# Editing a nanobody against a Eucarida rhodanese domain-containing protein

Target sequence: MSAITYEELSSKLKEFLVVDVRTRDEVRDSGQIPHSHVLPVQELDEALSLSPNAFQSKYGFPKLDPNNDEDNNERQLVLTCRSGRRVGIADNTVKTKGFTKHRLYLGSFLDWTEKGGPVIKPGQPFQPQQ

Starting nanobody: QVQLQESGGGLVQAGGSLRLSCAASGRTSSLKTMGWFRQAPGKEREFVAAIILNFGITKYVDSVKGRFTISRDNSKNTVYLEMNSLKPEDTAVYYCGASSFYLLVGIELSDMNYWGQGTQVTVSS

Computed backbone of the complex, before any changes:
């Protein structure tokens, strides 16, 4: 497990599986990093105990795989939240499920917005210049 | 329990340098972030610098960038603040803070689980 910077994340955003562990209310109110998926930290342990099909049905994206890496054409897991606090909690949780190659975005959403990263609202597609 | 002890404060002329130390003792294995805050007379305690202990990633308030350097020696459970090009406006009590969370952006006083007693830094003109 290692950290990831704004610069690396923003330049390669689609190459990562970005999971935002904020609450759904936070994401609704502030928006989210483009292409990121919401999985509140309180649900993470139970979510990772679901079968791949049940996970996909409930969360709308493929279940996280602890053996995922770039060499297998799978997107590397990136954990983000608001300020980094919940990323540490999520890190502990995914480690119990065998994850070792995941990345931590420690500045999280606050760093993203401070550095001018684009933000989308849930249920709206990303629209350049909007 | 974690105890924090600052040292290295003192009186220095403008343009001078000081190096502050903060030694952590007790149950330090859970600590993820340590940092420095300062409080000038009649003002609120404010963030100065922080370091994420296991990654060495640092953050500074804009007014000290390029002048102050935070570092750590994990073998001694100690962080340092090397302060160069000191100005009279840097005069304050400097407090060490520590947290069991990763903290990098939007660091507030309430994010710290532990505080030291403070060390006075006085910069004369």
């Amino acid at each position: 497990m290692s950290a990831i910077t704004y610069e690396e994340l923003s330049s390669k955003l689609k190459e990562f599986l970005v999971v935002d562990v904020r609450t759904r209310d936070e994401v609704r109110d502030s928006g989210q990093i483009p292409h990121s998926h919401v999985l509140p930290v309180q649900e993470l342990d139970e979510a990772l105990s679901l079968s791949p099909n049940a996970f996909q049905s409930k969360y709308g994206f493929p279940k996280l795989d602890p053996n995922n890496d770039e060499d297998n054409n799978e997107r590397q897991l990136v954990l983000t939240c608001r300020s980094g606090r919940r990323v540490g909690i999520a890190d502990n949780t995914v480690k119990t499920k065998g994850f070792t190659k995941h990345r931590l975005y420690l500045g999280s959403f606050l760093d993203w917005t401070e550095k001018g990263g684009p933000v989308i609202k849930p249920g709206q597609p990303f629209q350049p210049q909007q | 329990q974690v105890q924090l002890q600052e040292s290295g404060g003192g009186l220095v002329q403008a343009g001078g340098s000081l190096r502050l130390s903060c030694a952590a003792s007790g149950r330090t294995s859970s600590l993820k972030t340590m940092g420095w805050f300062r409080q000038a007379p009649g003002k609120e305690r404010e963030f100065v610098a922080a370091i994420i202990l296991n990654f060495g990633i640092t953050k500074y308030v804009d007014s000290v960038k390029g002048r102050f350097t935070i570092s750590r020696d994990n073998s001694k459970n100690t962080v340092y603040l090397e302060m160069n090009s000191l100005k009279p406006e840097d005069t304050a009590v400097y407090y060490c803070g520590a947290s069991s969370f990763y903290l990098l952006v939007g660091i507030e006083l309430s994010d710290m689980n532990y505080w030291g007693q403070g060390t006075q830094v006085t910069v004369s003109s």

The target is a rhodanese domain-containing protein from Eucarida, possibly just one domain of it, and the binder is a 125-residue nanobody (VHH). Numbering runs sequentially along each chain rather than following an antibody scheme. All structures and binding outcomes here are computational estimates, and none has been measured.

The site brings together the target's N-terminal M1, S2 and A3, a loop running into a helix (S83, G84, R85, G88), strand residue L104, loop residues L106 and G107, and helical L110, D111 and E114.

In the starting binder's CDR2, I52 rests against target L106, F55 covers the target's first three residues and L106, and K59 forms a salt bridge with target E114. In CDR3, F101 lies against target R85, which also pairs with binder D111. Binder Y102 meets target G88, L104 and L106, binder L104 sits on target G107, and binder V105 contacts target L110 and D111.

## S100G, L103V and E108R

With the CDR3 edits S100G, L103V and E108R, the mutant ranks far higher than the starting design. None of the original residues has a steady target contact, and afterwards only V103 brushes target S83. The larger change is at target R85, which gains a backbone-to-backbone hydrogen bond with binder Y102 and loses its salt bridge with binder D111.

Glycine allows backbone angles that other residues disfavor, so the loop may settle differently, though no single edit can be credited. All three are carried forward in the best design so far.

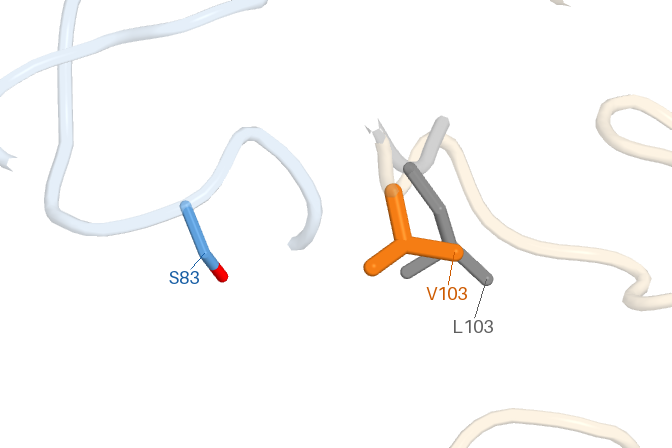
L103V beside target S83, with the old side chain gray, the new one orange and the target blue. Here and below, any dashes link polar atoms that lie close in one sampled model; the text follows the consensus of the predictions, so the two can differ.

## F55Y, I57N and Y102F

Combining F55Y and I57N in CDR2 with Y102F in CDR3 makes predicted binding much weaker. In the best design so far, F55 lies across target M1, S2, A3, L104 and L106, I57 grazes target A3 and L106, and Y102 rests on target G88 and L106.

The mutant cannot be placed reliably, so its contacts are unknown. Both CDR2 edits bring polar groups to a largely nonpolar patch, which may be costly, and losing the hydroxyl at 102 could also matter.

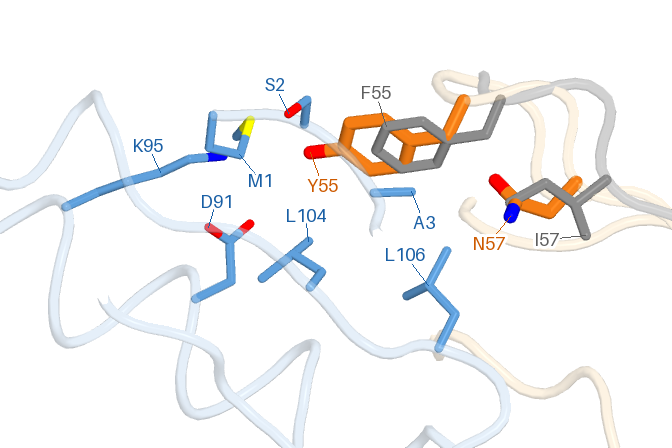
F55Y and I57N with target M1, S2, A3, L104 and L106 among the residues drawn.

## I57T and Y102L

The I57T and Y102L mutant ranks far below the best design so far. It has no dependable binding position. Leucine keeps position 102 hydrophobic but lacks the flat ring that lay against target G88 and L106. Since binder I57 makes only light contact, the ring is the likelier loss, although the two edits are not separated.

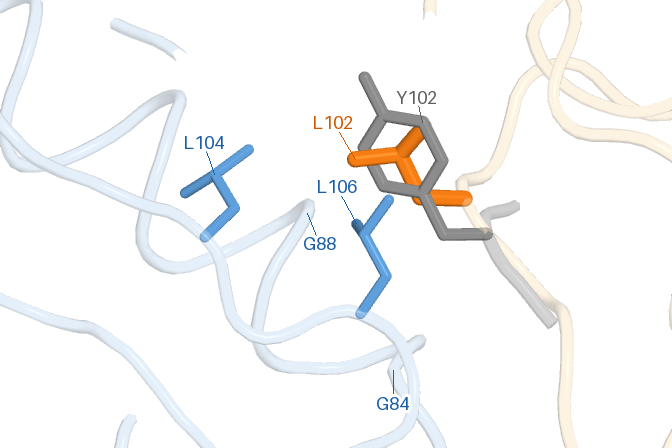
Y102L with target G84, G88, L104 and L106.

## I52W and F101R

A mutant carrying I52W in CDR2 and F101R in CDR3 is predicted to bind much more weakly. Beforehand, I52 just reaches target L106 and F101 leans on target R85; afterwards, the arrangement of the complex is uncertain. Tryptophan may be too bulky for the space, while arginine puts a positive charge where the binder meets a positive target residue.

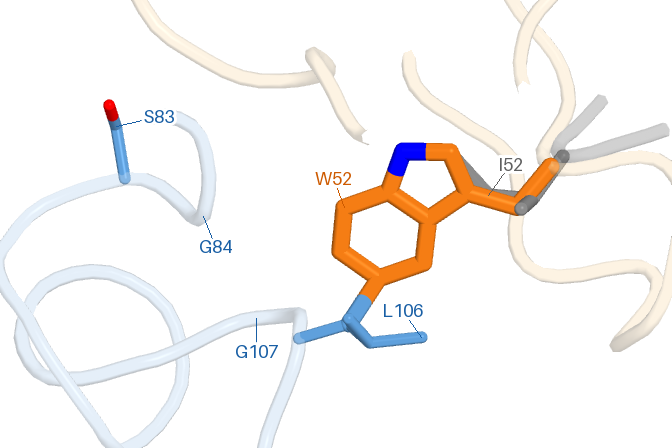
I52W with target S83, G84, L106 and G107.

## G100E and V103L

G100E and V103L, the latter restoring the starting leucine, give a mutant that ranks lower than the best design so far. Direct contacts at these CDR3 positions do not explain it: 100 still has no steady partner, and 103 still skims target S83.

Elsewhere, binder R108 now comes close to target R85, bringing like charges together. A shift in loop shape may be responsible, which would fit an indirect role for these positions.

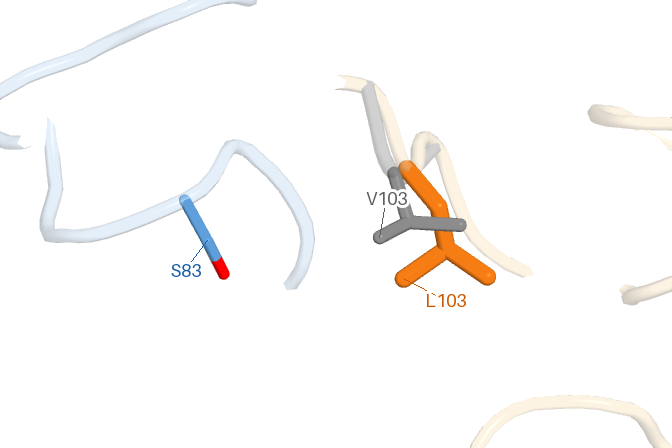
V103L beside target S83.

## F55L and Y102F

Predicted binding is far weaker with F55L and Y102F, and no trustworthy placement emerges. Leucine removes the ring that spans the target's N-terminus, L104 and L106. Phenylalanine keeps the ring at 102 and could in principle keep the backbone bond to target R85, which does not use the hydroxyl. Hydrophobic character alone appears insufficient for this pair of positions.

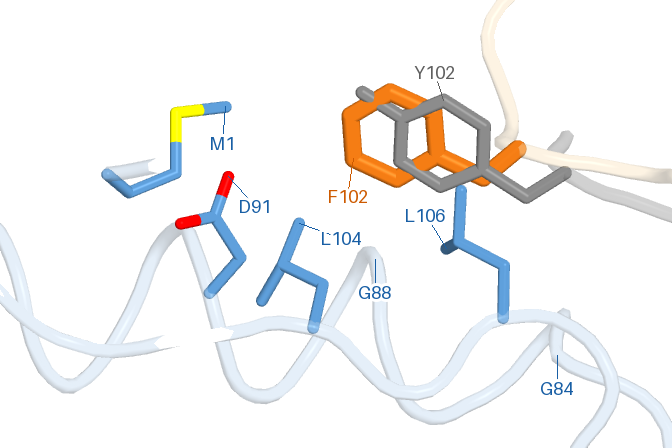
Y102F with target M1, G84, G88, D91, L104 and L106.

## F55W and K59N

The CDR2 edits F55W and K59N rank far lower than the best design so far. How this mutant sits on the target is unresolved. Tryptophan is aromatic but may not fit where F55 lies by the target's N-terminus, and short, neutral asparagine cannot reproduce the salt bridge from K59 to target E114. Either change could account for the drop.

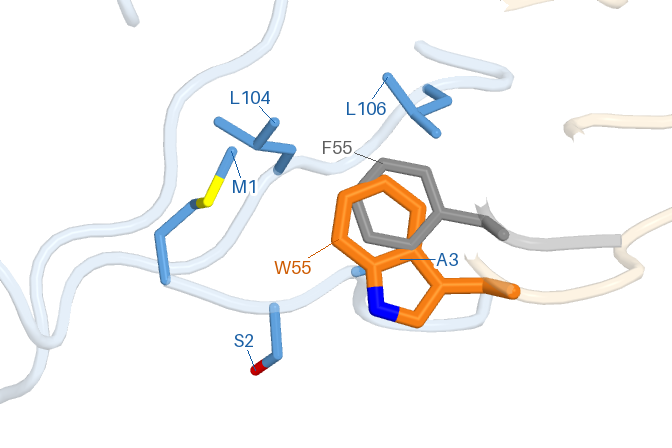
F55W with target M1, S2, A3, L104 and L106.

## F55Y and K59P

With F55Y and K59P, the nanobody is predicted to bind far more weakly. There is no reliable complex from which to read new contacts. Proline removes the charge that pairs with target E114 and restricts the backbone, possibly distorting CDR2. Tyrosine adds a hydroxyl to the ring facing target M1 and L106, at a cost that cannot be told apart from proline's.

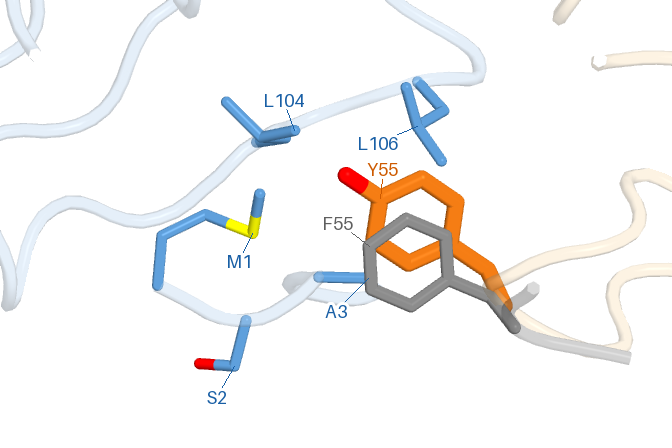
F55Y laid onto the earlier design's pose, with target M1, S2, A3, L104 and L106.

## F101D and V105N

Making F101D and V105N in CDR3 weakens predicted binding. D101 has no steady contact where F101 lay against target R85, despite its complementary charge. V105 touched target L110 and D111, whereas N105 contacts target S83 and L110, forms a backbone-to-backbone hydrogen bond with S83 and bonds to the backbone of target G107.

Target R85 regains its salt bridge with binder D111 but loses its backbone bond with binder Y102. The new polar interactions apparently do not repay what is lost, perhaps because polar groups must shed water to form them.

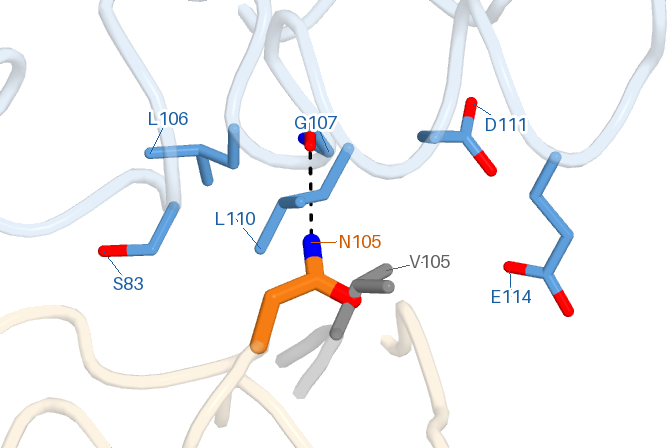
V105N with target S83, L106, G107, L110, D111 and E114.

## F55N, I57L and Y102R

This mutant combines F55N, I57L and Y102R, and ranks far lower. Its position on the target is in doubt. All three original residues reach target L106, and the edits exchange two aromatic rings there for a small amide and a flexible, charged chain. That plausibly strips away hydrophobic cover that the conservative I57L cannot replace.

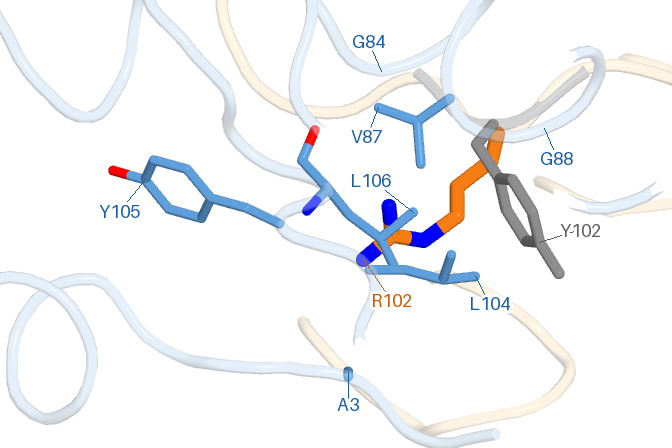
Y102R laid onto the earlier design's pose, with target residues including G84, G88, L104 and L106.

## S29D, Y102F and D111R

S29D in CDR1, with Y102F and D111R in CDR3, leaves predicted binding much weaker. No convincing complex results. Neither binder S29 nor binder D111 has a steady target contact in the best design so far, so suspicion falls on the tyrosine's missing hydroxyl. The charge changes may also contribute, particularly as binder position 111 can approach target R85.

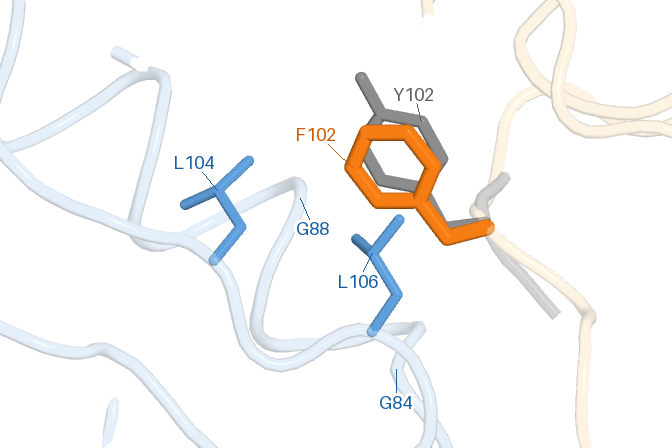
Y102F with target G84, G88, L104 and L106.

## I57Y, Y102L and V105W

Together, I57Y, Y102L and V105W rank far below the best design so far, and the new contacts cannot be established. The mutant loses the ring over target G88 and L106 while adding large rings at two other positions. Tryptophan may crowd target L110 and D111, where compact valine fits, but its effect is not isolated.

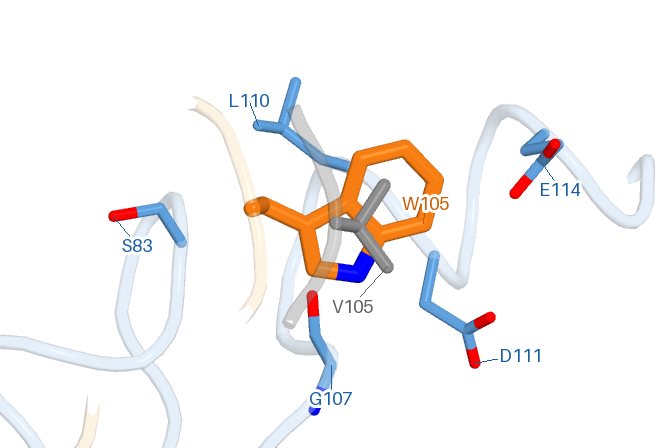
V105W with target S83, G107, L110, D111 and E114.

## F101Q and Y102H

The neighboring edits F101Q and Y102H yield a mutant predicted to bind much more weakly. It lacks a well-defined placement. The original pair presents broad rings to target R85, G88 and L106. Glutamine and the smaller histidine ring are more polar, and probably cover that surface less well.

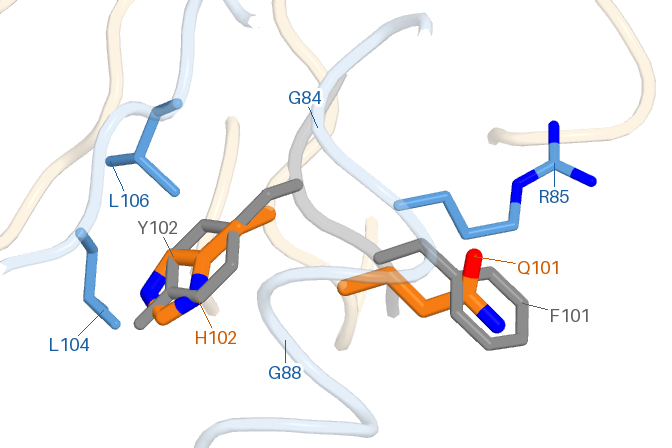
Y102H and F101Q with target G84, R85, G88, L104 and L106.

## F55Y and Y102N

Pairing F55Y with Y102N gives a far lower rank, with no dependable picture of the interface. Both original rings contact target L106. Adding a hydroxyl to one and replacing the other with a short amide may disrupt their shared packing around it.

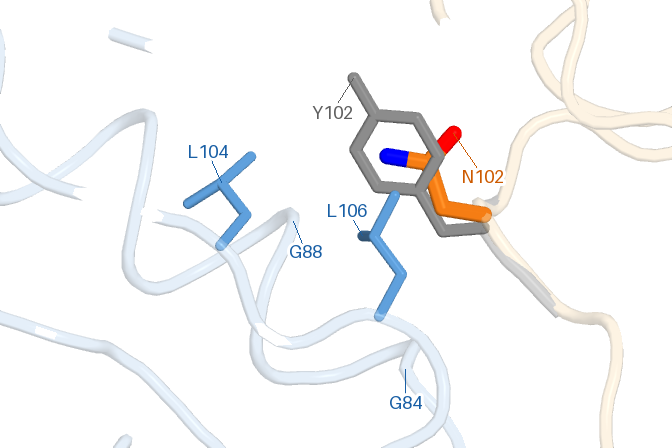
Y102N laid onto the earlier design's pose, with target G84, G88, L104 and L106.

## K32L and S99A

With K32L in CDR1 and S99A in CDR3, the mutant is predicted to bind more tightly than the best design so far. Neither position has a steady target contact before or after, so contacts do not explain the gain. Both edits make side chains less polar and might help support the loops from within the binder. Both are carried forward.

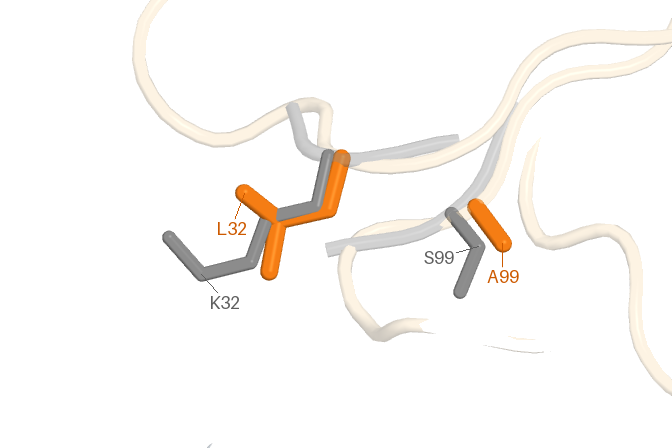
K32L and S99A, with no target residue close enough to be drawn.

## The design with K32L, S99A, S100G, L103V and E108R

The best design overall carries these five edits. It ranks far higher than the start, and its interface is predicted with confidence.

Final sequence: QVQLQESGGGLVQAGGSLRLSCAASGRTSSLLTMGWFRQAPGKEREFVAAIILNFGITKYVDSVKGRFTISRDNSKNTVYLEMNSLKPEDTAVYYCGAAGFYVLVGIRLSDMNYWGQGTQVTVSS

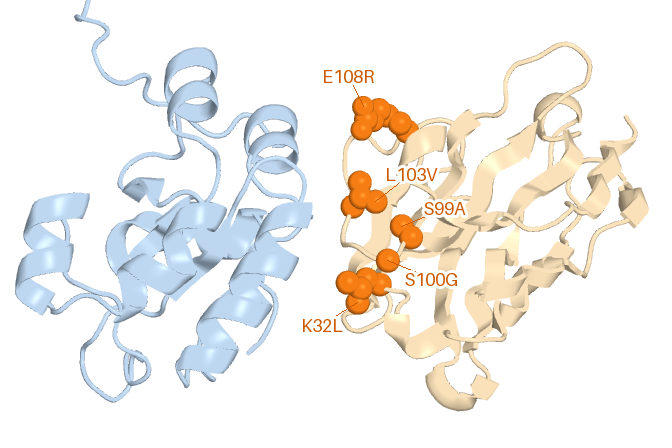
The whole final complex, with the target pale blue, the binder pale orange and side chains that differ from the start as orange spheres.

## What this target wants from a binder

The predictions favor two aromatic rings around target L106. Binder F55 also covers target M1, S2, A3 and L104, while binder Y102 lies on target G84 and G88 and bonds backbone to backbone with target R85. Every mutant that replaces either ring ranks far lower, even with a close aromatic substitute, although each also carries other edits.

Around them, the favored binder has a phenylalanine at 101 against target R85, a positive lysine at 59 for target E114, and a compact, nonpolar valine at 105 against target L110 and D111.

The predictions disfavor combinations that make the nonpolar contacts polar, put tryptophan into the interface, remove the charge at binder 59 or bring positive charge close to target R85. They favor keeping the five main contact residues and editing loop positions with little or no target contact: here, leucine at binder 32, small residues at 99 and 100, valine at 103 and an arginine at 108 that stays clear of target R85.